# Mutations in a helical minibinder against a Listeria type VII secretion effector

The surface covered by the binder was a long, mostly helical face of a TIGR04197 family type VII secretion effector from Listeria, where aliphatic and aromatic side chains lay among scattered polar ones. All structures and changes in binding described here were computational predictions, and none was observed experimentally.

Target sequence: MVSPMPDKTVKMDKGSINPKLDKLISSLDNFDNINKKMGTIVGSQEISGEAADALSESLLVLVSYGEQYSLVIRNLKEVIVDYCKSVEEIDKTAANAVSKGV

Starting sequence of the 81-residue minibinder: ELTEEELSPEERLRRAIRRAIREIRRLKKAVKKYKKRVKRLKKKFKEAGLLTPAAEEFFEYELENIEYALDHMDEALEILS

This is the structural model for those sequences.
Amino acid sequence: MVSPMPDKTVKMDKGSINPKLDKLISSLDNFDNINKKMGTIVGSQEISGEAADALSESLLVLVSYGEQYSLVIRNLKEVIVDYCKSVEEIDKTAANAVSKGV
Amino acid sequence: ELTEEELSPEERLRRAIRRAIREIRRLKKAVKKYKKRVKRLKKKFKEAGLLTPAAEEFFEYELENIEYALDHMDEALEILS
Repeated sequence: MVSPMPDKTVKMDKGSINPKLDKLISSLDNFDNINKKMGTIVGSQEISGEAADALSESLLVLVSYGEQYSLVIRNLKEVIVDYCKSVEEIDKTAANAVSKGV
Repeated sequence: ELTEEELSPEERLRRAIRRAIREIRRLKKAVKKYKKRVKRLKKKFKEAGLLTPAAEEFFEYELENIEYALDHMDEALEILS
């Protein structure tokens, strides 16, 4: 009877995407700020020696992963914008065809 | 096989979401490993009598940052899933 799979891309129309995009961006911006703070704090620590060096090394790896995360999320934001534009162009084309009677 | 330019907008979005989820999970694993190292180092400082106020403040701050980051990653995974 009903198709077993609603297409997930259908729920990504412009009316439902913008609020989710805003919430996603906001939540991820806080994480990006924390990663930048971690990088700054490494230089302000009074710890030294092998244990401190190991901790600093792990933090640098973490900062590197955070940078990759930020790049991937910024790409996702661009893809969402492109998708919304694609949907808007389809809606505009359909509306024009209806008003012309074609 | 297909390039990004040959994918539909919907398929590009789906791939971008999957890539984001994968990266968040990778980051979460790295943060959990970092958390274990922070806790281990703090224990070492305490046992050696080196847990000065400055060192304690560093460990408390880092553990709070870790929990904050883990919470945000879980929220992002929920939104994207």

The binder's first helix ran along target Tyr83, Val72, Tyr65 and Leu55, while its second lay against target Ile41, Ile34, Phe31 and Leu24. Each design was compared with the parent sequence, the best obtained up to that point. Residues below belong to the binder unless assigned to the target.

## Glu23Lys/Ala76Lys

Glu23Lys/Ala76Lys was expected to enhance affinity and became the parent sequence. In a shifted pose, Lys23 on the first helix kept the glutamate's contact with target Val72 but not with target Gln68. On the second helix, Lys76 grazed target Ser27 and Tyr69, where alanine had lacked a stable partner. Neither mutation could be credited alone.

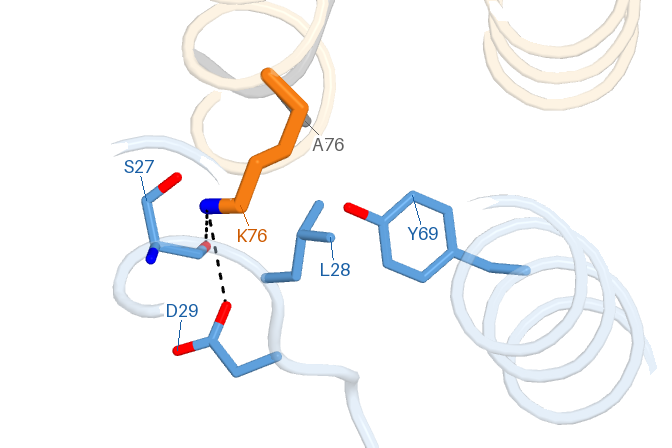
Ala76Lys, with the old side chain in gray, the new one in orange, and target residues including Ser27 and Tyr69 in blue. Throughout, dashed lines are the polar contacts of just the one model drawn; some don't hold up in repeat predictions, and the text doesn't count them.

## Leu13Lys/Lys23Gln

A large predicted loss followed Leu13Lys/Lys23Gln. Leu13 had rested against target Ile80 and Tyr83, and Lys23 against target Val72, but the mutant could not be placed reliably. Introducing a charge into the hydrophobic patch around position 13 was a plausible cause.

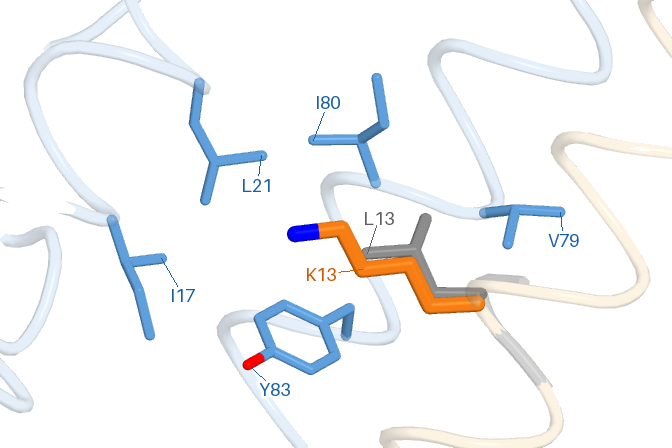
Leu13Lys superimposed on the parent pose, near target Val79, Ile80 and Tyr83.

## Tyr34Phe/Glu62Asp

Tyr34Phe/Glu62Asp was expected to reduce affinity. Phe34 preserved the ring's packing but lacked the hydroxyl that had hydrogen-bonded to target Ser58. As the pose moved, the shorter Asp62 left target Ser58 and Met38 for target Ile34 and a salt bridge with target Lys37. These contacts may not have repaid the lost hydrogen bonds.

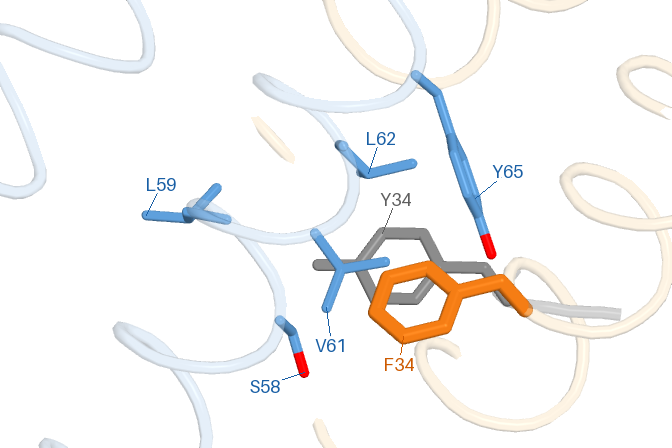
Tyr34Phe beside target Ser58, Val61, Leu62 and Tyr65.

## Tyr34Glu/Tyr61Leu/Tyr68Phe/His72Asn

Tyr34Glu/Tyr61Leu/Tyr68Phe/His72Asn gave a large predicted gain and was carried forward. Whereas Tyr68 had made no lasting contact, Phe68 settled against target Ser27, Asn30 and Phe31 in an altered pose. Asn72 kept the histidine's hydrogen bonding to target Tyr69 and also bonded to target Ser27. Leu61 covered target Ile34 and Met38 instead of target Lys37, Met38 and Ile41, while Glu34 retained only target Val61. Better seating of the second helix probably outweighed the contacts surrendered at position 34.

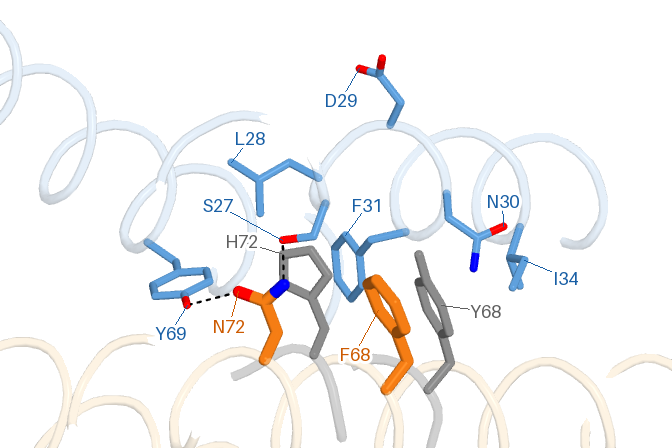
His72Asn and Tyr68Phe near target Ser27, Asn30, Phe31 and Tyr69.

## Ala30Gly

Ala30Gly left predicted affinity essentially unchanged and was not retained. Alanine's packing against target Tyr65 gave way to a backbone hydrogen bond with the same residue, perhaps offsetting the missing methyl group.

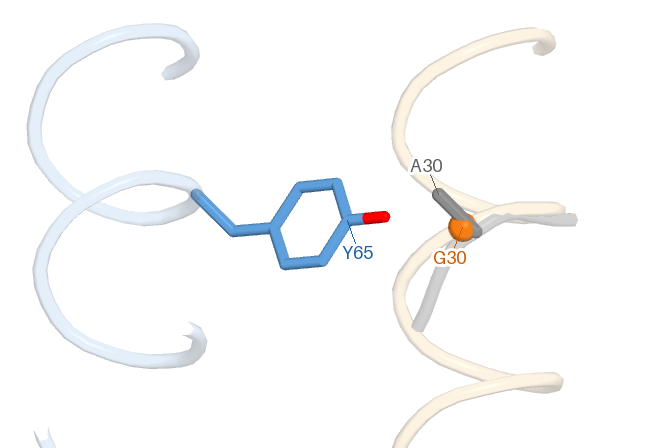
Ala30Gly beside target Tyr65.

## Arg37Val/Phe58Ile/Phe59Met/Leu61Tyr

Arg37Val/Phe58Ile/Phe59Met/Leu61Tyr was expected to reduce affinity sharply. Phe58 had nestled among target Met38, Val42, Leu55 and Leu59, whereas Ile58, in a displaced pose, met target Lys37 and Ile41. Met59 moved from target Leu55 to target Ile41 and Leu59, Tyr61 disengaged, and position 37 stayed marginal. Removing the ring from that hydrophobic cluster likely contributed.

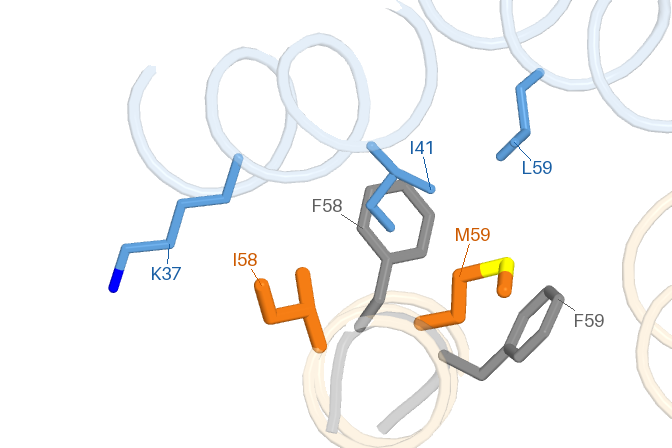
Phe58Ile and Phe59Met near target Lys37, Ile41 and Leu59, with the parent superimposed on the new pose.

## Phe45Val/Leu50Phe/Glu62Ile/Asn65Leu

No appreciable change was predicted for Phe45Val/Leu50Phe/Glu62Ile/Asn65Leu. Val45 gave up most of the ring's packing against target Ala51, Ala54 and Leu55, and Phe50 in the loop found no partner. Ile62 and Leu65 traded hydrogen bonds for nonpolar contacts, the former with target Leu55 and Leu59 and the latter with target Met38. These effects may have cancelled, and the parent sequence stood.

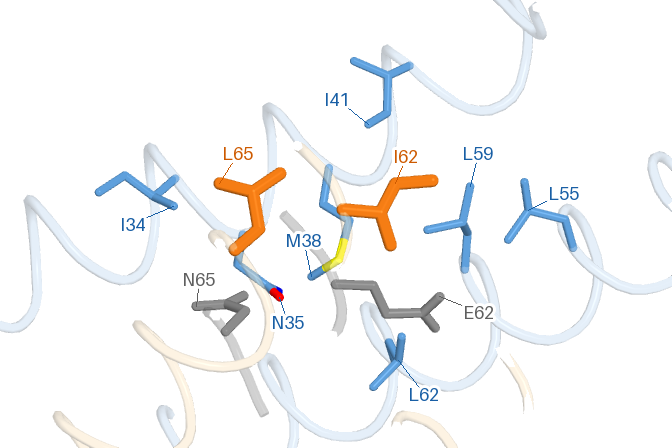
Asn65Leu and Glu62Ile near target Met38, Leu55 and Leu59.

## Ala16Met/Ala55Leu/Leu61Gly/Asn72Ile

The design carrying Ala16Met/Ala55Leu/Leu61Gly/Asn72Ile showed a large predicted loss. Met16 still touched target Val79 and Leu55 reached the target's own Leu55, but the pose changed and Gly61 lost target Ile34 and Met38. Ile72 stayed against target Tyr69 without the asparagine's hydrogen bonds. Both the lost polar network and a flexible glycine within the helix could have been costly.

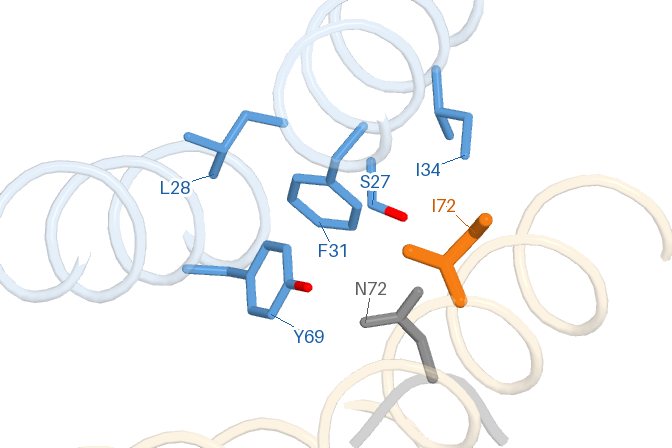
Asn72Ile near target Ser27, Leu28 and Tyr69.

## Leu41Val

Leu41Val alone was expected to reduce affinity greatly. Leucine, late in the first helix, had packed against target Ala54, which valine scarcely reached. Distant contacts also disappeared, including that of Leu61 with target Ile34. The shorter, β-branched side chain, less suited to a helix, may have disturbed the binder's overall fit.

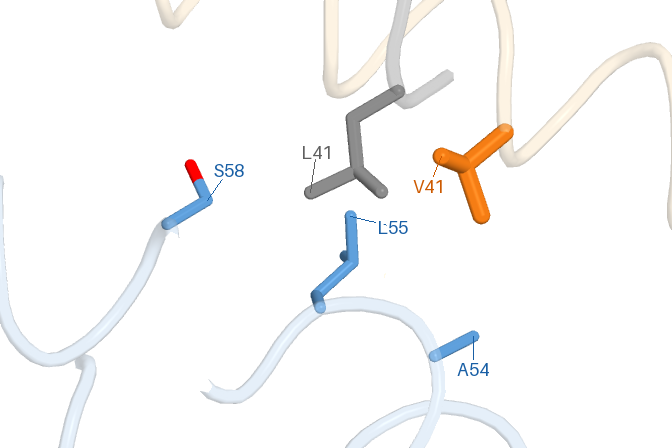
Leu41Val beside target Ala54, Leu55 and Ser58.

## Asn65Ser

Asn65Ser was predicted to be neutral and was set aside. Serine kept the packing against target Phe31 and Ile34 and the hydrogen bond to target Asn35, suggesting that asparagine's bond to the backbone of target Phe31 was dispensable.

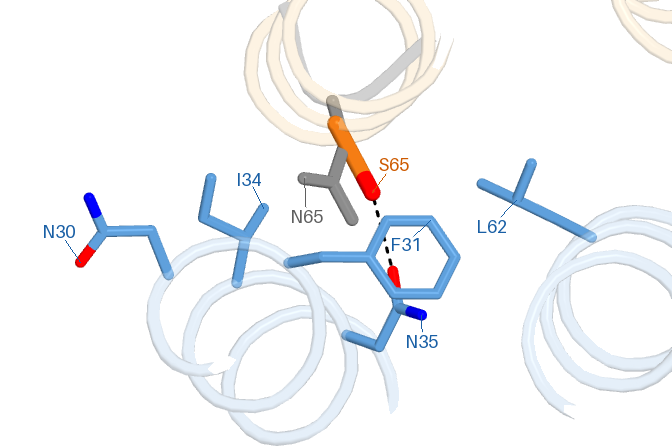
Asn65Ser near target Phe31, Ile34 and Asn35.

## Leu13Ile/Glu57Val

Predicted affinity held steady with Leu13Ile/Glu57Val, so the parent sequence remained. Ile13 kept target Tyr83 while losing target Val79 and Ile80, and Val57 touched target Ile41 as glutamate had. Position 13 thus appeared to accept another hydrophobic shape.

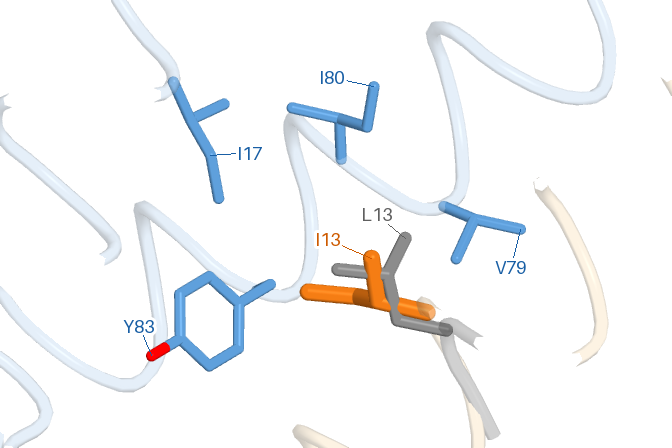
Leu13Ile near target Val79, Ile80 and Tyr83.

## Ala54Leu

Ala54Leu brought neither a predicted gain nor a loss and was not adopted. Early in the second helix, leucine maintained contact with Glu46 and Ile47 in a target loop and added target Ile41. Extra packing at this edge apparently counted for little.

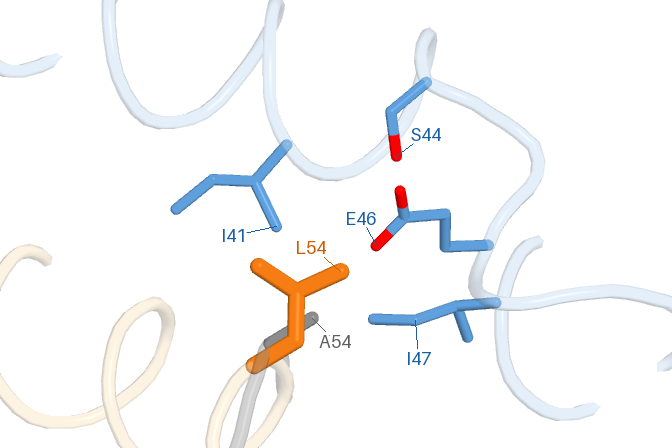
Ala54Leu beside target Ile41, Glu46 and Ile47.

## Ile17Trp/Lys23Leu/Phe45Asp/Asn65Tyr

Ile17Trp/Lys23Leu/Phe45Asp/Asn65Tyr roughly matched the parent sequence in predicted affinity and did not replace it. Trp17 reached target Met12, Lys20 and Ile80, where isoleucine had only brushed target Leu76. Tyr65 extended to target Met38 and Leu62, and Leu23 kept target Val72. Asp45, however, lost nearly all the ring's packing, possibly balancing the additions.

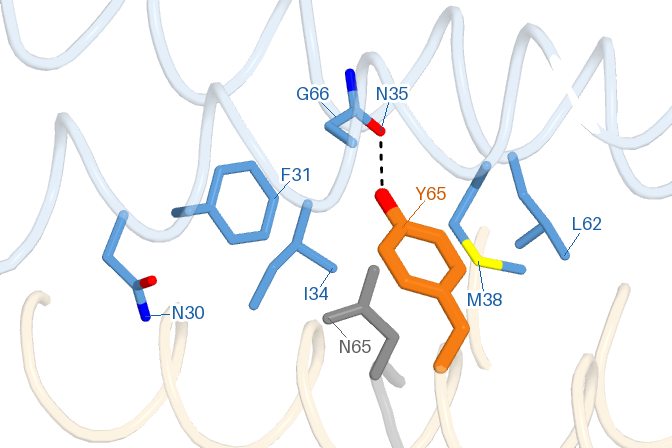
Asn65Tyr among target Ile34, Asn35, Met38 and Leu62.

## Arg37Phe/Phe45Tyr/Phe68Leu/Ile79Asp

For Arg37Phe/Phe45Tyr/Phe68Leu/Ile79Asp, the predicted loss was large. Leu68 met target Ile34 instead of target Ser27, Asn30 and Phe31, and Asp79 hardly reached target Lys23, against which isoleucine had packed. Tyr45 kept only target Ala51, bonding to its backbone, and Phe37 remained peripheral. Since other designs had tolerated substitution at position 45, positions 68 and 79 seemed the likelier causes.

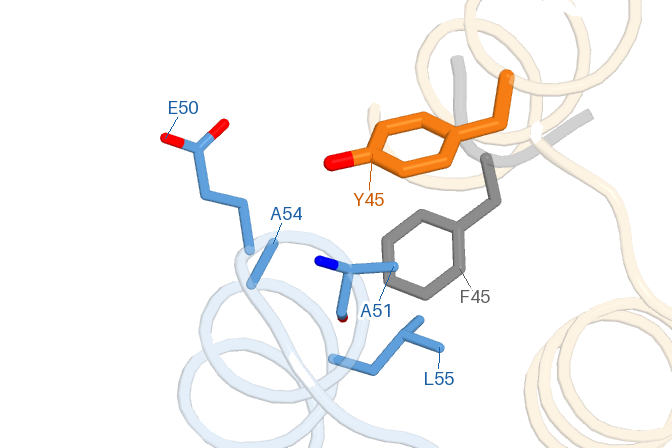
Phe45Tyr near target Ala51, Ala54 and Leu55.

## Phe68Tyr/Asn72His

The double reversion Phe68Tyr/Asn72His made little predicted difference and was not kept. Tyr68 now lay against target Asn30 and Phe31 and bonded to the backbone of target Ser27, while His72 preserved hydrogen bonding to target Tyr69. The earlier predicted gain therefore seemed not to require phenylalanine and asparagine specifically.

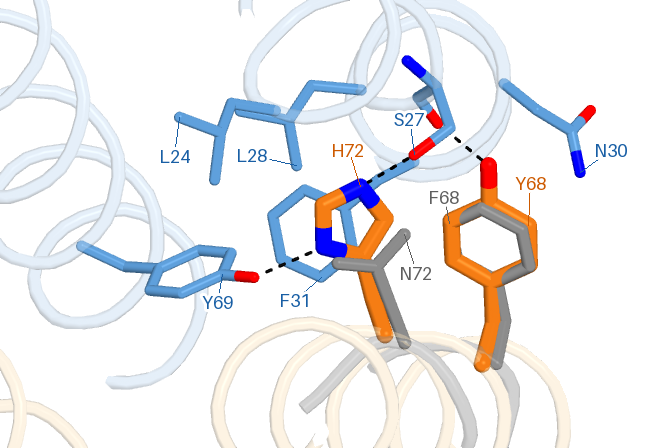
Asn72His and Phe68Tyr near target Ser27, Leu28, Phe31 and Tyr69.

## Phe58Pro

Phe58Pro was expected to reduce affinity severely. The pose shifted, and proline touched only target Ile41, abandoning target Met38, Val42, Leu55 and Leu59. This supported an anchoring role for Phe58, although proline may also have distorted the helix.

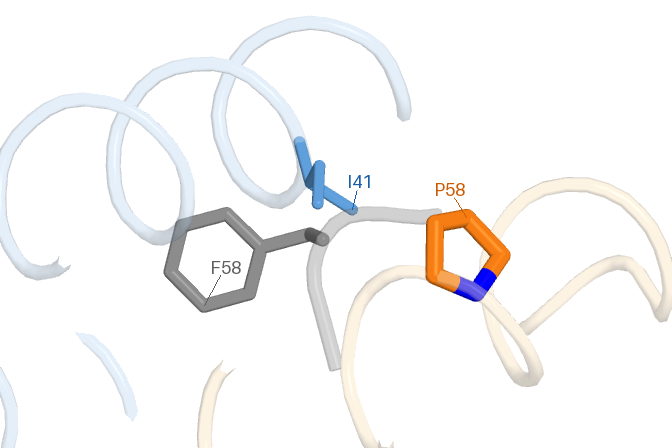
Phe58Pro beside target Ile41, with the parent superimposed on the new pose.

## Lys76Ala

Lys76Ala produced a predicted gain and entered the parent sequence. Lysine had by then packed against target Leu24, Tyr69 and Ile73 and bonded to target Ser27, whereas alanine touched only target Tyr69. Relief from confining a charge among nonpolar groups was one possible explanation. The result hinted that Lys23 had driven the predicted gain of Glu23Lys/Ala76Lys, although the pose had since changed.

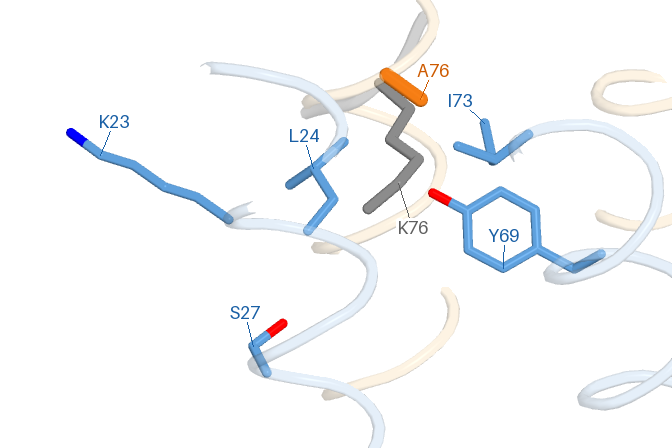
Lys76Ala near target Leu24, Ser27, Tyr69 and Ile73.

## Glu10Asp/Leu61Pro

With Glu10Asp/Leu61Pro, predicted affinity stayed about level, and the parent sequence was retained. Asp10 added a hydrogen bond to its existing partner, target Tyr83, while Pro61 kept target Met38 but lost target Ile34 and Lys37. The contacts did not explain why proline was tolerated within this helix.

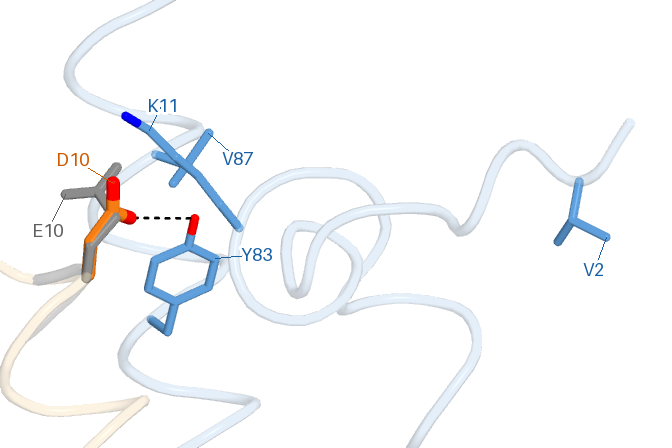
Glu10Asp near target Lys11, Tyr83 and Val87.

## The resulting design and the target's preferences

The best design carried Glu23Lys/Tyr34Glu/Tyr61Leu/Tyr68Phe/His72Asn, with a confidently modelled interface and a large predicted gain over the start.

Final sequence: ELTEEELSPEERLRRAIRRAIRKIRRLKKAVKKEKKRVKRLKKKFKEAGLLTPAAEEFFELELENIEFALDNMDEALEILS

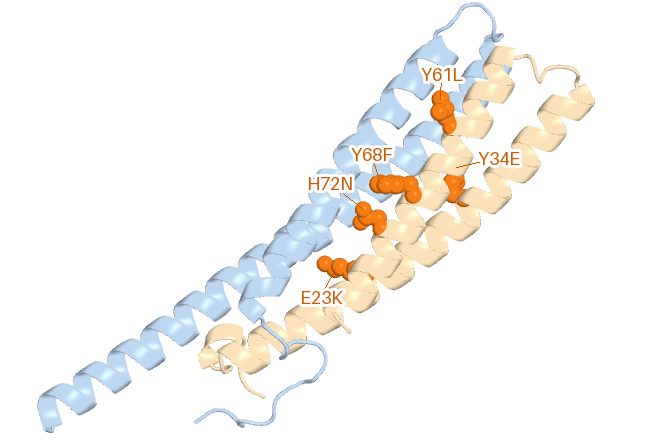
The final complex, with the target in pale blue, the binder in pale orange, and side chains differing from the start as orange spheres.

The predictions favored hydrophobic anchors along both helices. Single mutations gave the clearest support to Phe58, among target Met38, Val42, Leu55 and Leu59, and to Leu41, against target Ala54. Combined mutations suggested an aliphatic residue at position 13 near target Tyr83, an aromatic ring at 68 against target Phe31, and a hydrogen-bonding residue at 72 facing target Tyr69. Alanine was preferred to lysine at 76. Lys23, Glu34 and Leu61 accompanied predicted gains but were never tested alone, and positions 30, 54 and 65 tolerated change.

The predictions argued against shortening Leu41 or replacing Phe58. Less certainly, they disfavored a charge at 13 or 79, an aliphatic residue at 68 or 72, and the joint removal of hydrogen bonds from positions 34 and 62 to target Ser58.